# Edits to a minibinder against N-(5'-phosphoribosyl)anthranilate isomerase

The target was N-(5'-phosphoribosyl)anthranilate isomerase from Desulfovibrionaceae.

Target sequence: MLDKEIFIKVCGITSQHDADLCVEFDADFIGFIFHASSPRCVTVEQVRAIETPTLMRTGVFTDQSVDEVKRIMQHARLNLAQLHGDQDPEFCKALGRTRVMKVFWPSRYATRQELEADMERFAPYSRFYLFDAGSGGGGHGTEQDWSFLAGLRGIKTWFIAGGLGPHNLKQAIMGCNPCGLDLNSGVESAPGVKSAEKLKAVFDMVHGPLVP

Starting binder sequence: MRSREELIEELEEEFDFMFDNPEVRKYLKKPENHPLYAYILSMYDKLFIYEPDSVSEEELEHLLEILRRVRRR

Computed backbone of the complex, before any changes:
Amino acid sequence: MLDKEIFIKVCGITSQHDADLCVEFDADFIGFIFHASSPRCVTVEQVRAIETPTLMRTGVFTDQSVDEVKRIMQHARLNLAQLHGDQDPEFCKALGRTRVMKVFWPSRYATRQELEADMERFAPYSRFYLFDAGSGGGGHGTEQDWSFLAGLRGIKTWFIAGGLGPHNLKQAIMGCNPCGLDLNSGVESAPGVKSAEKLKAVFDMVHGPLVP
Amino acid sequence: MRSREELIEELEEEFDFMFDNPEVRKYLKKPENHPLYAYILSMYDKLFIYEPDSVSEEELEHLLEILRRVRRR
Repeated sequence: MLDKEIFIKVCGITSQHDADLCVEFDADFIGFIFHASSPRCVTVEQVRAIETPTLMRTGVFTDQSVDEVKRIMQHARLNLAQLHGDQDPEFCKALGRTRVMKVFWPSRYATRQELEADMERFAPYSRFYLFDAGSGGGGHGTEQDWSFLAGLRGIKTWFIAGGLGPHNLKQAIMGCNPCGLDLNSGVESAPGVKSAEKLKAVFDMVHGPLVP
Repeated sequence: MRSREELIEELEEEFDFMFDNPEVRKYLKKPENHPLYAYILSMYDKLFIYEPDSVSEEELEHLLEILRRVRRR
């Protein structure tokens, strides 16, 4: 269990320079955001111009239709759709399971059983899950915040997100034992600009031993 | 001979294995395997997003053999 490697996804990429950092640091997934309310929003043309030879390319979508998502994925050469809106199981089915990273927000559920019931509705139509614990520091980086997700390992490959960075990463990993980490604002120097220092710190923590 | 649909189903299973196992990523990201990994990812795009009908059955069978060799690693 402690020797299992963890996937690393770096989301909110807006430049070739930051994509190059992700390749250099040996990330697994990279994310591009296609919703206008995000300060990290990119266009299809920007994403087409960004080279990522060893990374799984993920598009983050909220209110786009199935047809819009398919079109963007094709033109931006995306491998995955991170469905970060109110997309339902029929939306996921229409995209095809192998494309779908389905987002859940743990804070929206009163009980673990309610979360699990909702996950079951999506299970046949999703390849990955992503649990969004919030923004600006994640779920506050406490063991209680992460314990809600404990014991989910082995159900499906899932990522934990929400302001993850050097200050809270260890608590997240030890608290819920995720299959992967989704890094965005917690590794930035400004919205849409990654910090090489923070990325290095996170990757060193993941690839090194985790101190109890 | 497997039908095209059967080949695609088998390929989905092999991609699932690759995506579920970080140790497979570690193997494919070794510098000597970068061309192989780039090929696998480009075929994933072609097959499932871009132009699925442009991938010949010979290419599908070749890709399946490659993924199975990677799995056995």

All structures and binding outcomes were predictions from modeled target–binder complexes, not measurements.

## 1. E12P and K29R

E12P with K29R left a weaker predicted binder than the parent, here the starting sequence. Binder E12 had formed a salt bridge with target R97, and binder K29 with target D26. The variant could not be placed reliably. Proline may have distorted helix 1 as well as removing a charge, but neither edit was isolated.

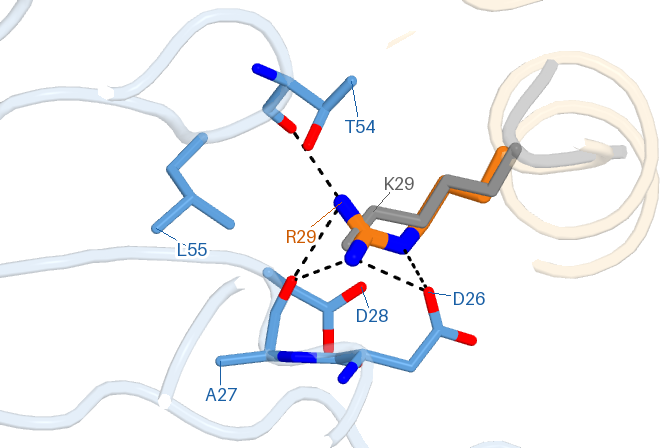
Binder K29R near target D26, D28 and T54, with the old side chain gray, the new one orange and target residues blue. Only one of the repeated predictions is pictured each time, with dashes for its possible hydrogen bonds; the description keeps to bonds found in a majority of the models.

## 2. F19I, K29T and I49L

With F19I, K29T and I49L, predicted binding was on par with the parent, which was retained. Binder I19 kept phenylalanine's hydrophobic contacts with target M56 and F128 and added F29. Binder L49 still met target M73 and R99 and also reached K70. Binder T29 lay against target T54 but lost the salt bridge to D26, so gains and losses may have cancelled.

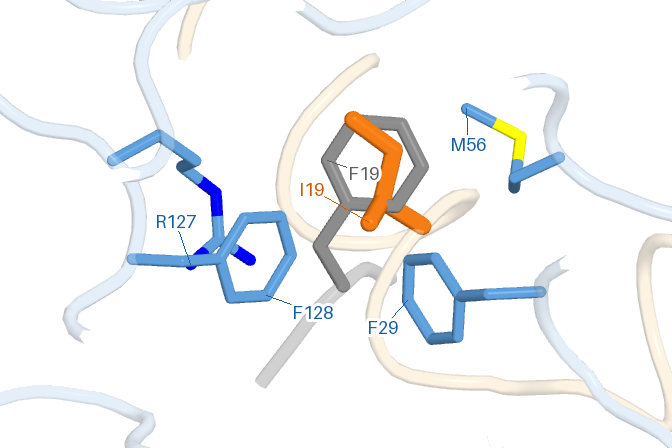
Binder F19I beside target F29, M56, R127 and F128.

## 3. F19N and R25E

F19N with R25E was a predicted regression from the parent. No dependable binding mode emerged. Asparagine probably suited the hydrophobic target M56 and F128 poorly, while glutamate reversed a helix 2 charge that had paired with target E5, D26 and D28.

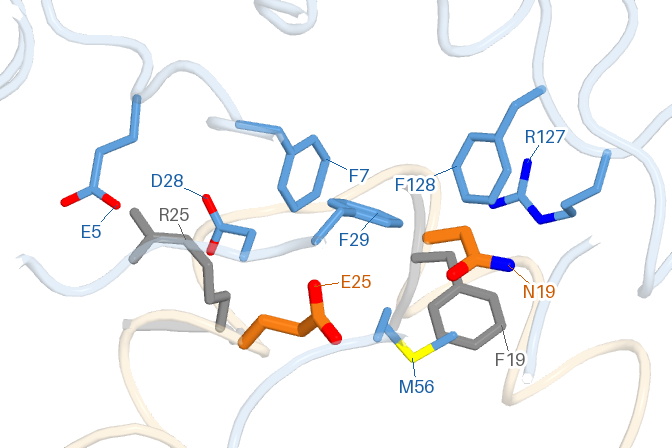
Binder F19N and R25E, overlaid on the parent's pose, near target E5, D28, M56 and F128.

## 4. D20W and Y44V

D20W and Y44V weakened predicted binding. The variant's position was uncertain. Tryptophan could not reproduce the salt bridge from binder D20 to target R127, and may also have cost the hydrogen bond to target T157. In helix 3, valine lacked the reach of binder Y44, which had rested against target N79 and hydrogen-bonded to the T98 backbone.

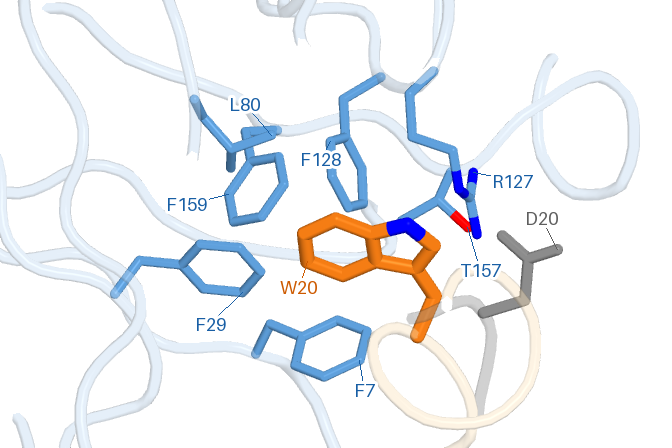
Binder D20W, overlaid on the parent's pose, near target R127, F128 and T157.

## 5. N21I and F48T

The design carrying N21I and F48T was predicted to bind more poorly than the parent. Binder N21, in a loop, had only grazed target F7, and binder F48 had made a backbone hydrogen bond with target R99. Without a reliable model of the new complex, these modest contacts did not explain the loss.

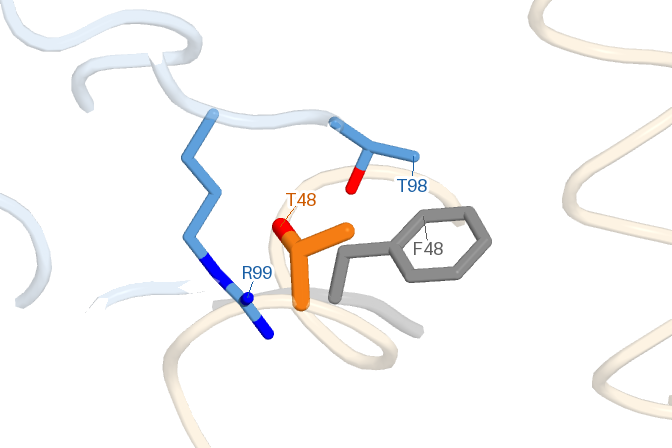
Binder F48T beside target T98 and R99.

## 6. F19I and P22R

F19I with P22R was a predicted improvement and became the parent. Binder I19 preserved the contacts with target M56 and F128. In helix 2, binder P22 had lain against target E5 and F7; arginine kept the F7 contact, formed salt bridges with target D26 and D28, and hydrogen-bonded to H207. Binder K26 lost its salt bridge to target E5. A long, positive side chain at this acidic patch was the likely benefit, although P22R was not tested alone.

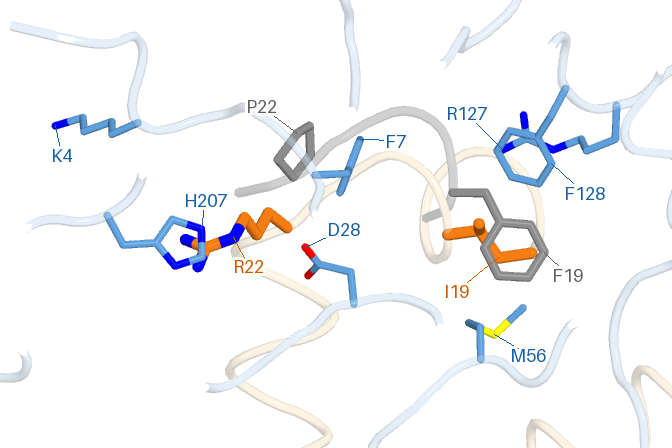
Binder P22R and F19I near target F7, D28, M56, F128 and H207.

## 7. E12L and D20N

E12L and D20N left a far weaker predicted binder, with no well-defined placement. Both edits neutralized helix 1 acids, which had paired with target R97 and R127, respectively. Because asparagine nearly matches aspartate in shape, lost charge was a plausible cause, though the two effects could not be separated.

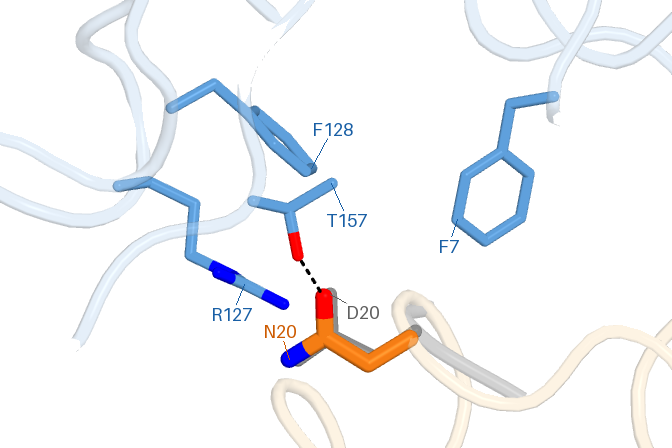
Binder D20N near target R127 and T157.

## 8. F48M and I49G

With F48M and I49G, the design was expected to bind better than the parent, and both edits were carried forward. Binder F48 had contacted target T98, whereas the flexible methionine reached both T98 and R99. Binder G49 gave up isoleucine's contact with target M73 and only brushed R99, and binder R22 lost its salt bridge to target D28. Glycine may have made room for methionine, but the contacts explained the gain only partly.

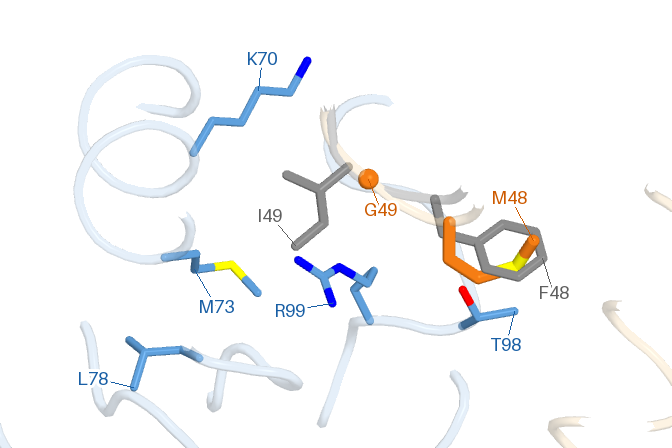
Binder F48M and I49G near target M73, T98 and R99.

## 9. H34Q, L41K and Y44F

H34Q, L41K and Y44F, all in helix 3, improved predicted binding and gave the next parent. Binder L41 had scarcely reached the target; lysine hydrogen-bonded to the backbone of target P53 and L55 and lay along M56. Its amine suits exposed carbonyls, and its aliphatic stem suits methionine.

Binder F44 lost tyrosine's hydrogen bond to the target T98 backbone but stayed against N79, T98 and R99 and added L80. Binder Q34 kept histidine's contact with target T54 but not P53, and binder D45 lost a salt bridge to target R99. No single edit could be credited.

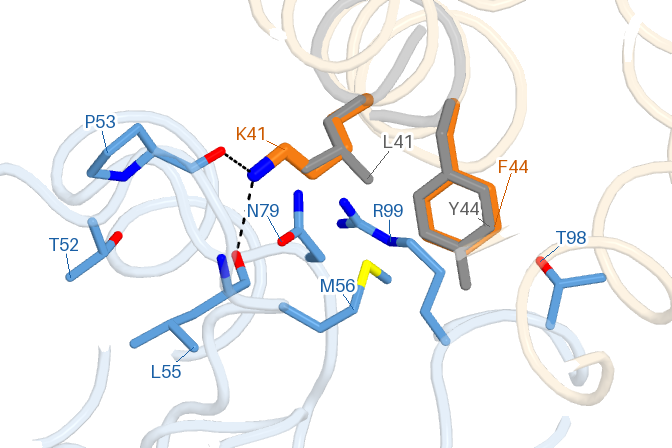
Binder Y44F and L41K near target P53, L55, M56, N79 and T98.

## 10. E23S and K29R

E23S and K29R made predicted binding far weaker. Binder E23 had made no consistent contact, and serine only skimmed target E5. Binder R29 kept lysine's salt bridge to target D26 but lost its contacts with A27, D28 and T54. Binder K41 also lost its hold on target P53 and M56, suggesting a wider shift of the interface that could not be assigned to either edit.

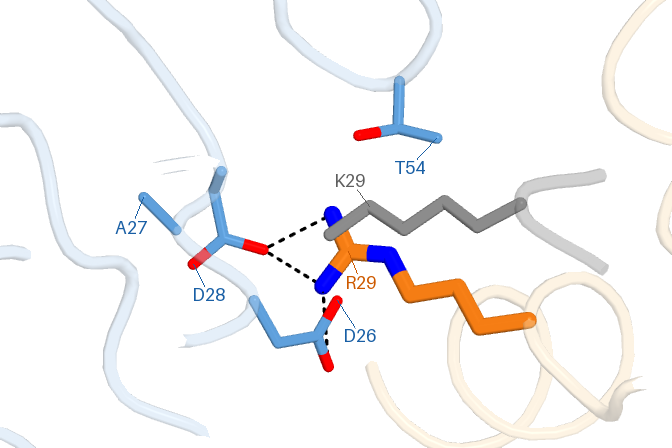
Binder K29R beside target D26, A27, D28 and T54.

## 11. D20S, K29R and Y37L

With D20S, K29R and Y37L, the design was predicted to be a much poorer binder than the parent. Its placement was unreliable. Binder K29 had paired with target D26 and D28, and binder Y37 had leaned on target T54. Serine removed the charge facing target R127, a plausible cause given that designs 4 and 7 also replaced binder D20.

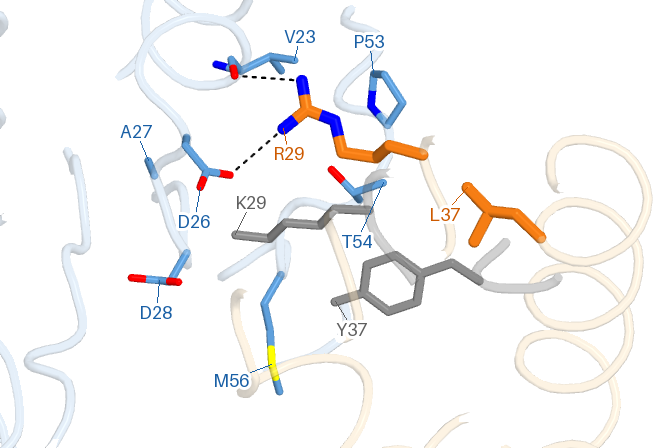
Binder K29R and Y37L near target D26, D28, T54 and M56.

## 12. D16Y, Y37F and Y50R

D16Y, Y37F and Y50R produced a large predicted regression. No trustworthy complex was obtained. Binder D16 had formed salt bridges with target R97 and R127, which tyrosine could not replace. That loss may have mattered more than the changes at binder Y37 and Y50, which had contacted target T54 and Q74, respectively.

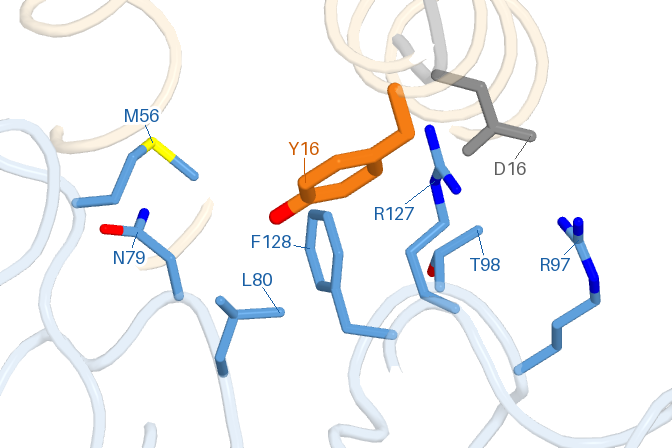
Binder D16Y near target R97, T98 and R127.

## 13. R25L and K29R

R25L and K29R left a stronger predicted binder, which became the parent. Binder L25 lost arginine's salt bridge to target D28 and made only glancing contact with F7. Binder R29 kept the salt bridges to target D26 and D28 and the T54 contact, though not the A27 backbone hydrogen bond. Binder R22 gained contacts with target F7, D28 and H207.

K29R had accompanied losses in designs 1, 10 and 11, all of which retained binder R25. Removing that arginine may have relieved crowding around the acidic patch, although those designs also carried other edits.

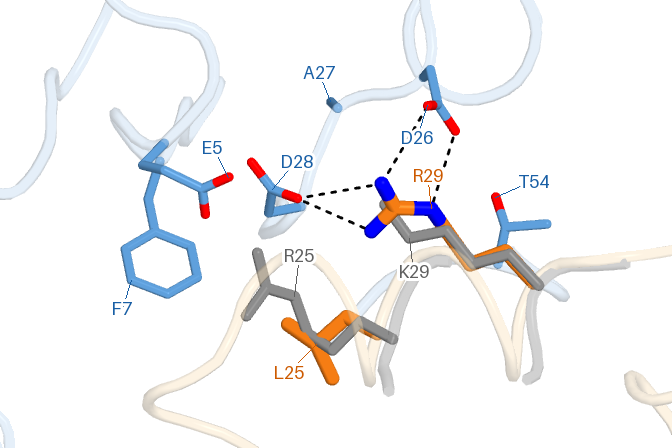
Binder K29R and R25L near target F7, D26, D28 and T54.

## 14. Y37L and A38I

With Y37L and A38I, expected binding matched the parent, and neither edit was kept. Binder L37 retained tyrosine's contact with target T54 but lost M56. Binder I38 reached target P53, where alanine had made no steady contact, and binder K41 gained a hydrogen bond to the target T52 backbone. These changes may have offset one another.

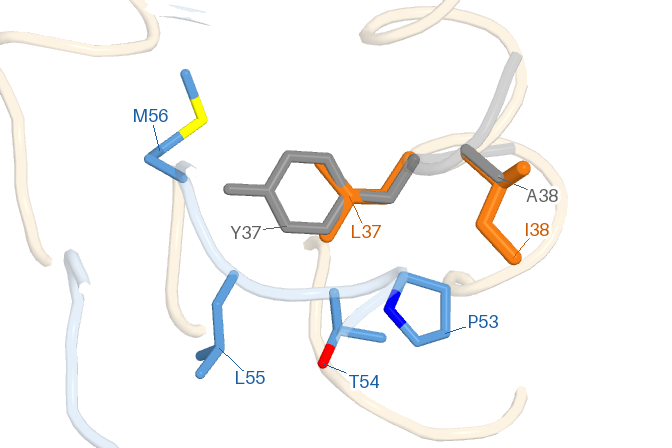
Binder Y37L and A38I beside target P53, T54 and M56.

## 15. N21S and A38I

N21S with A38I brought no appreciable predicted change, so the parent stood. Binder S21, like asparagine, only grazed target F7. Binder I38 again met target P53, suggesting that this extra contact offered little.

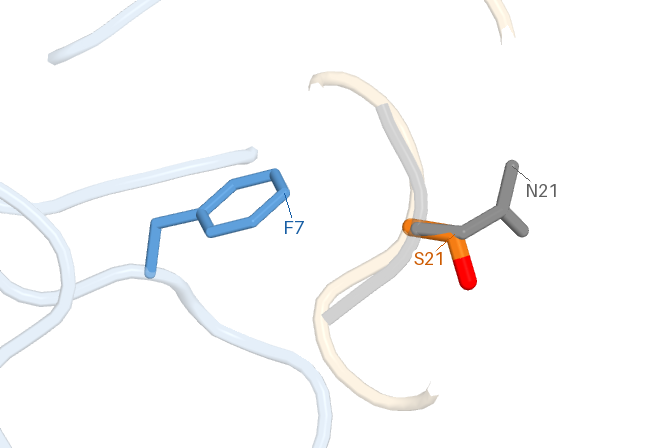
Binder N21S beside target F7.

## Final design and target preferences

Design 13 was the best overall, with a confidently modeled interface and far better predicted binding than the start. It carried F19I, P22R, R25L, K29R, H34Q, L41K, Y44F, F48M and I49G.

Final binder sequence: MRSREELIEELEEEFDFMIDNREVLKYLRKPENQPLYAYIKSMFDKLMGYEPDSVSEEELEHLLEILRRVRRR

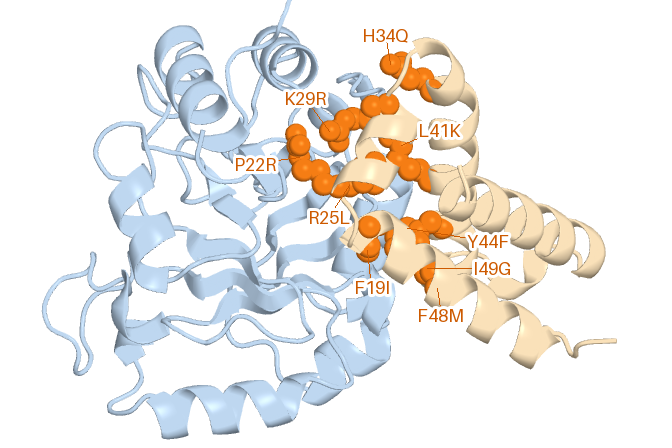
The final complex, with the target pale blue, the binder pale orange and side chains that differ from the start as orange spheres.

The predictions favored complementary charges at two target patches. Acidic binder residues at 12, 16 and 20 met target R97 and R127, while binder arginines at 22 and 29, accompanied by leucine at 25, met target D26 and D28. Binder position 19 suited a hydrophobic side chain against target F128.

In helix 3, the favored combination placed binder K41 at the target L55 backbone and M56, with aromatic F44 and flexible M48 of the binder against target T98 and R99. Binder positions 37, 38 and 49 appeared more tolerant.

The predictions argued against removing the helix 1 acids, placing proline at binder position 12, making 19 polar or 25 acidic, and introducing R29 while keeping R25. Each of these preferences was inferred from edits made in combination.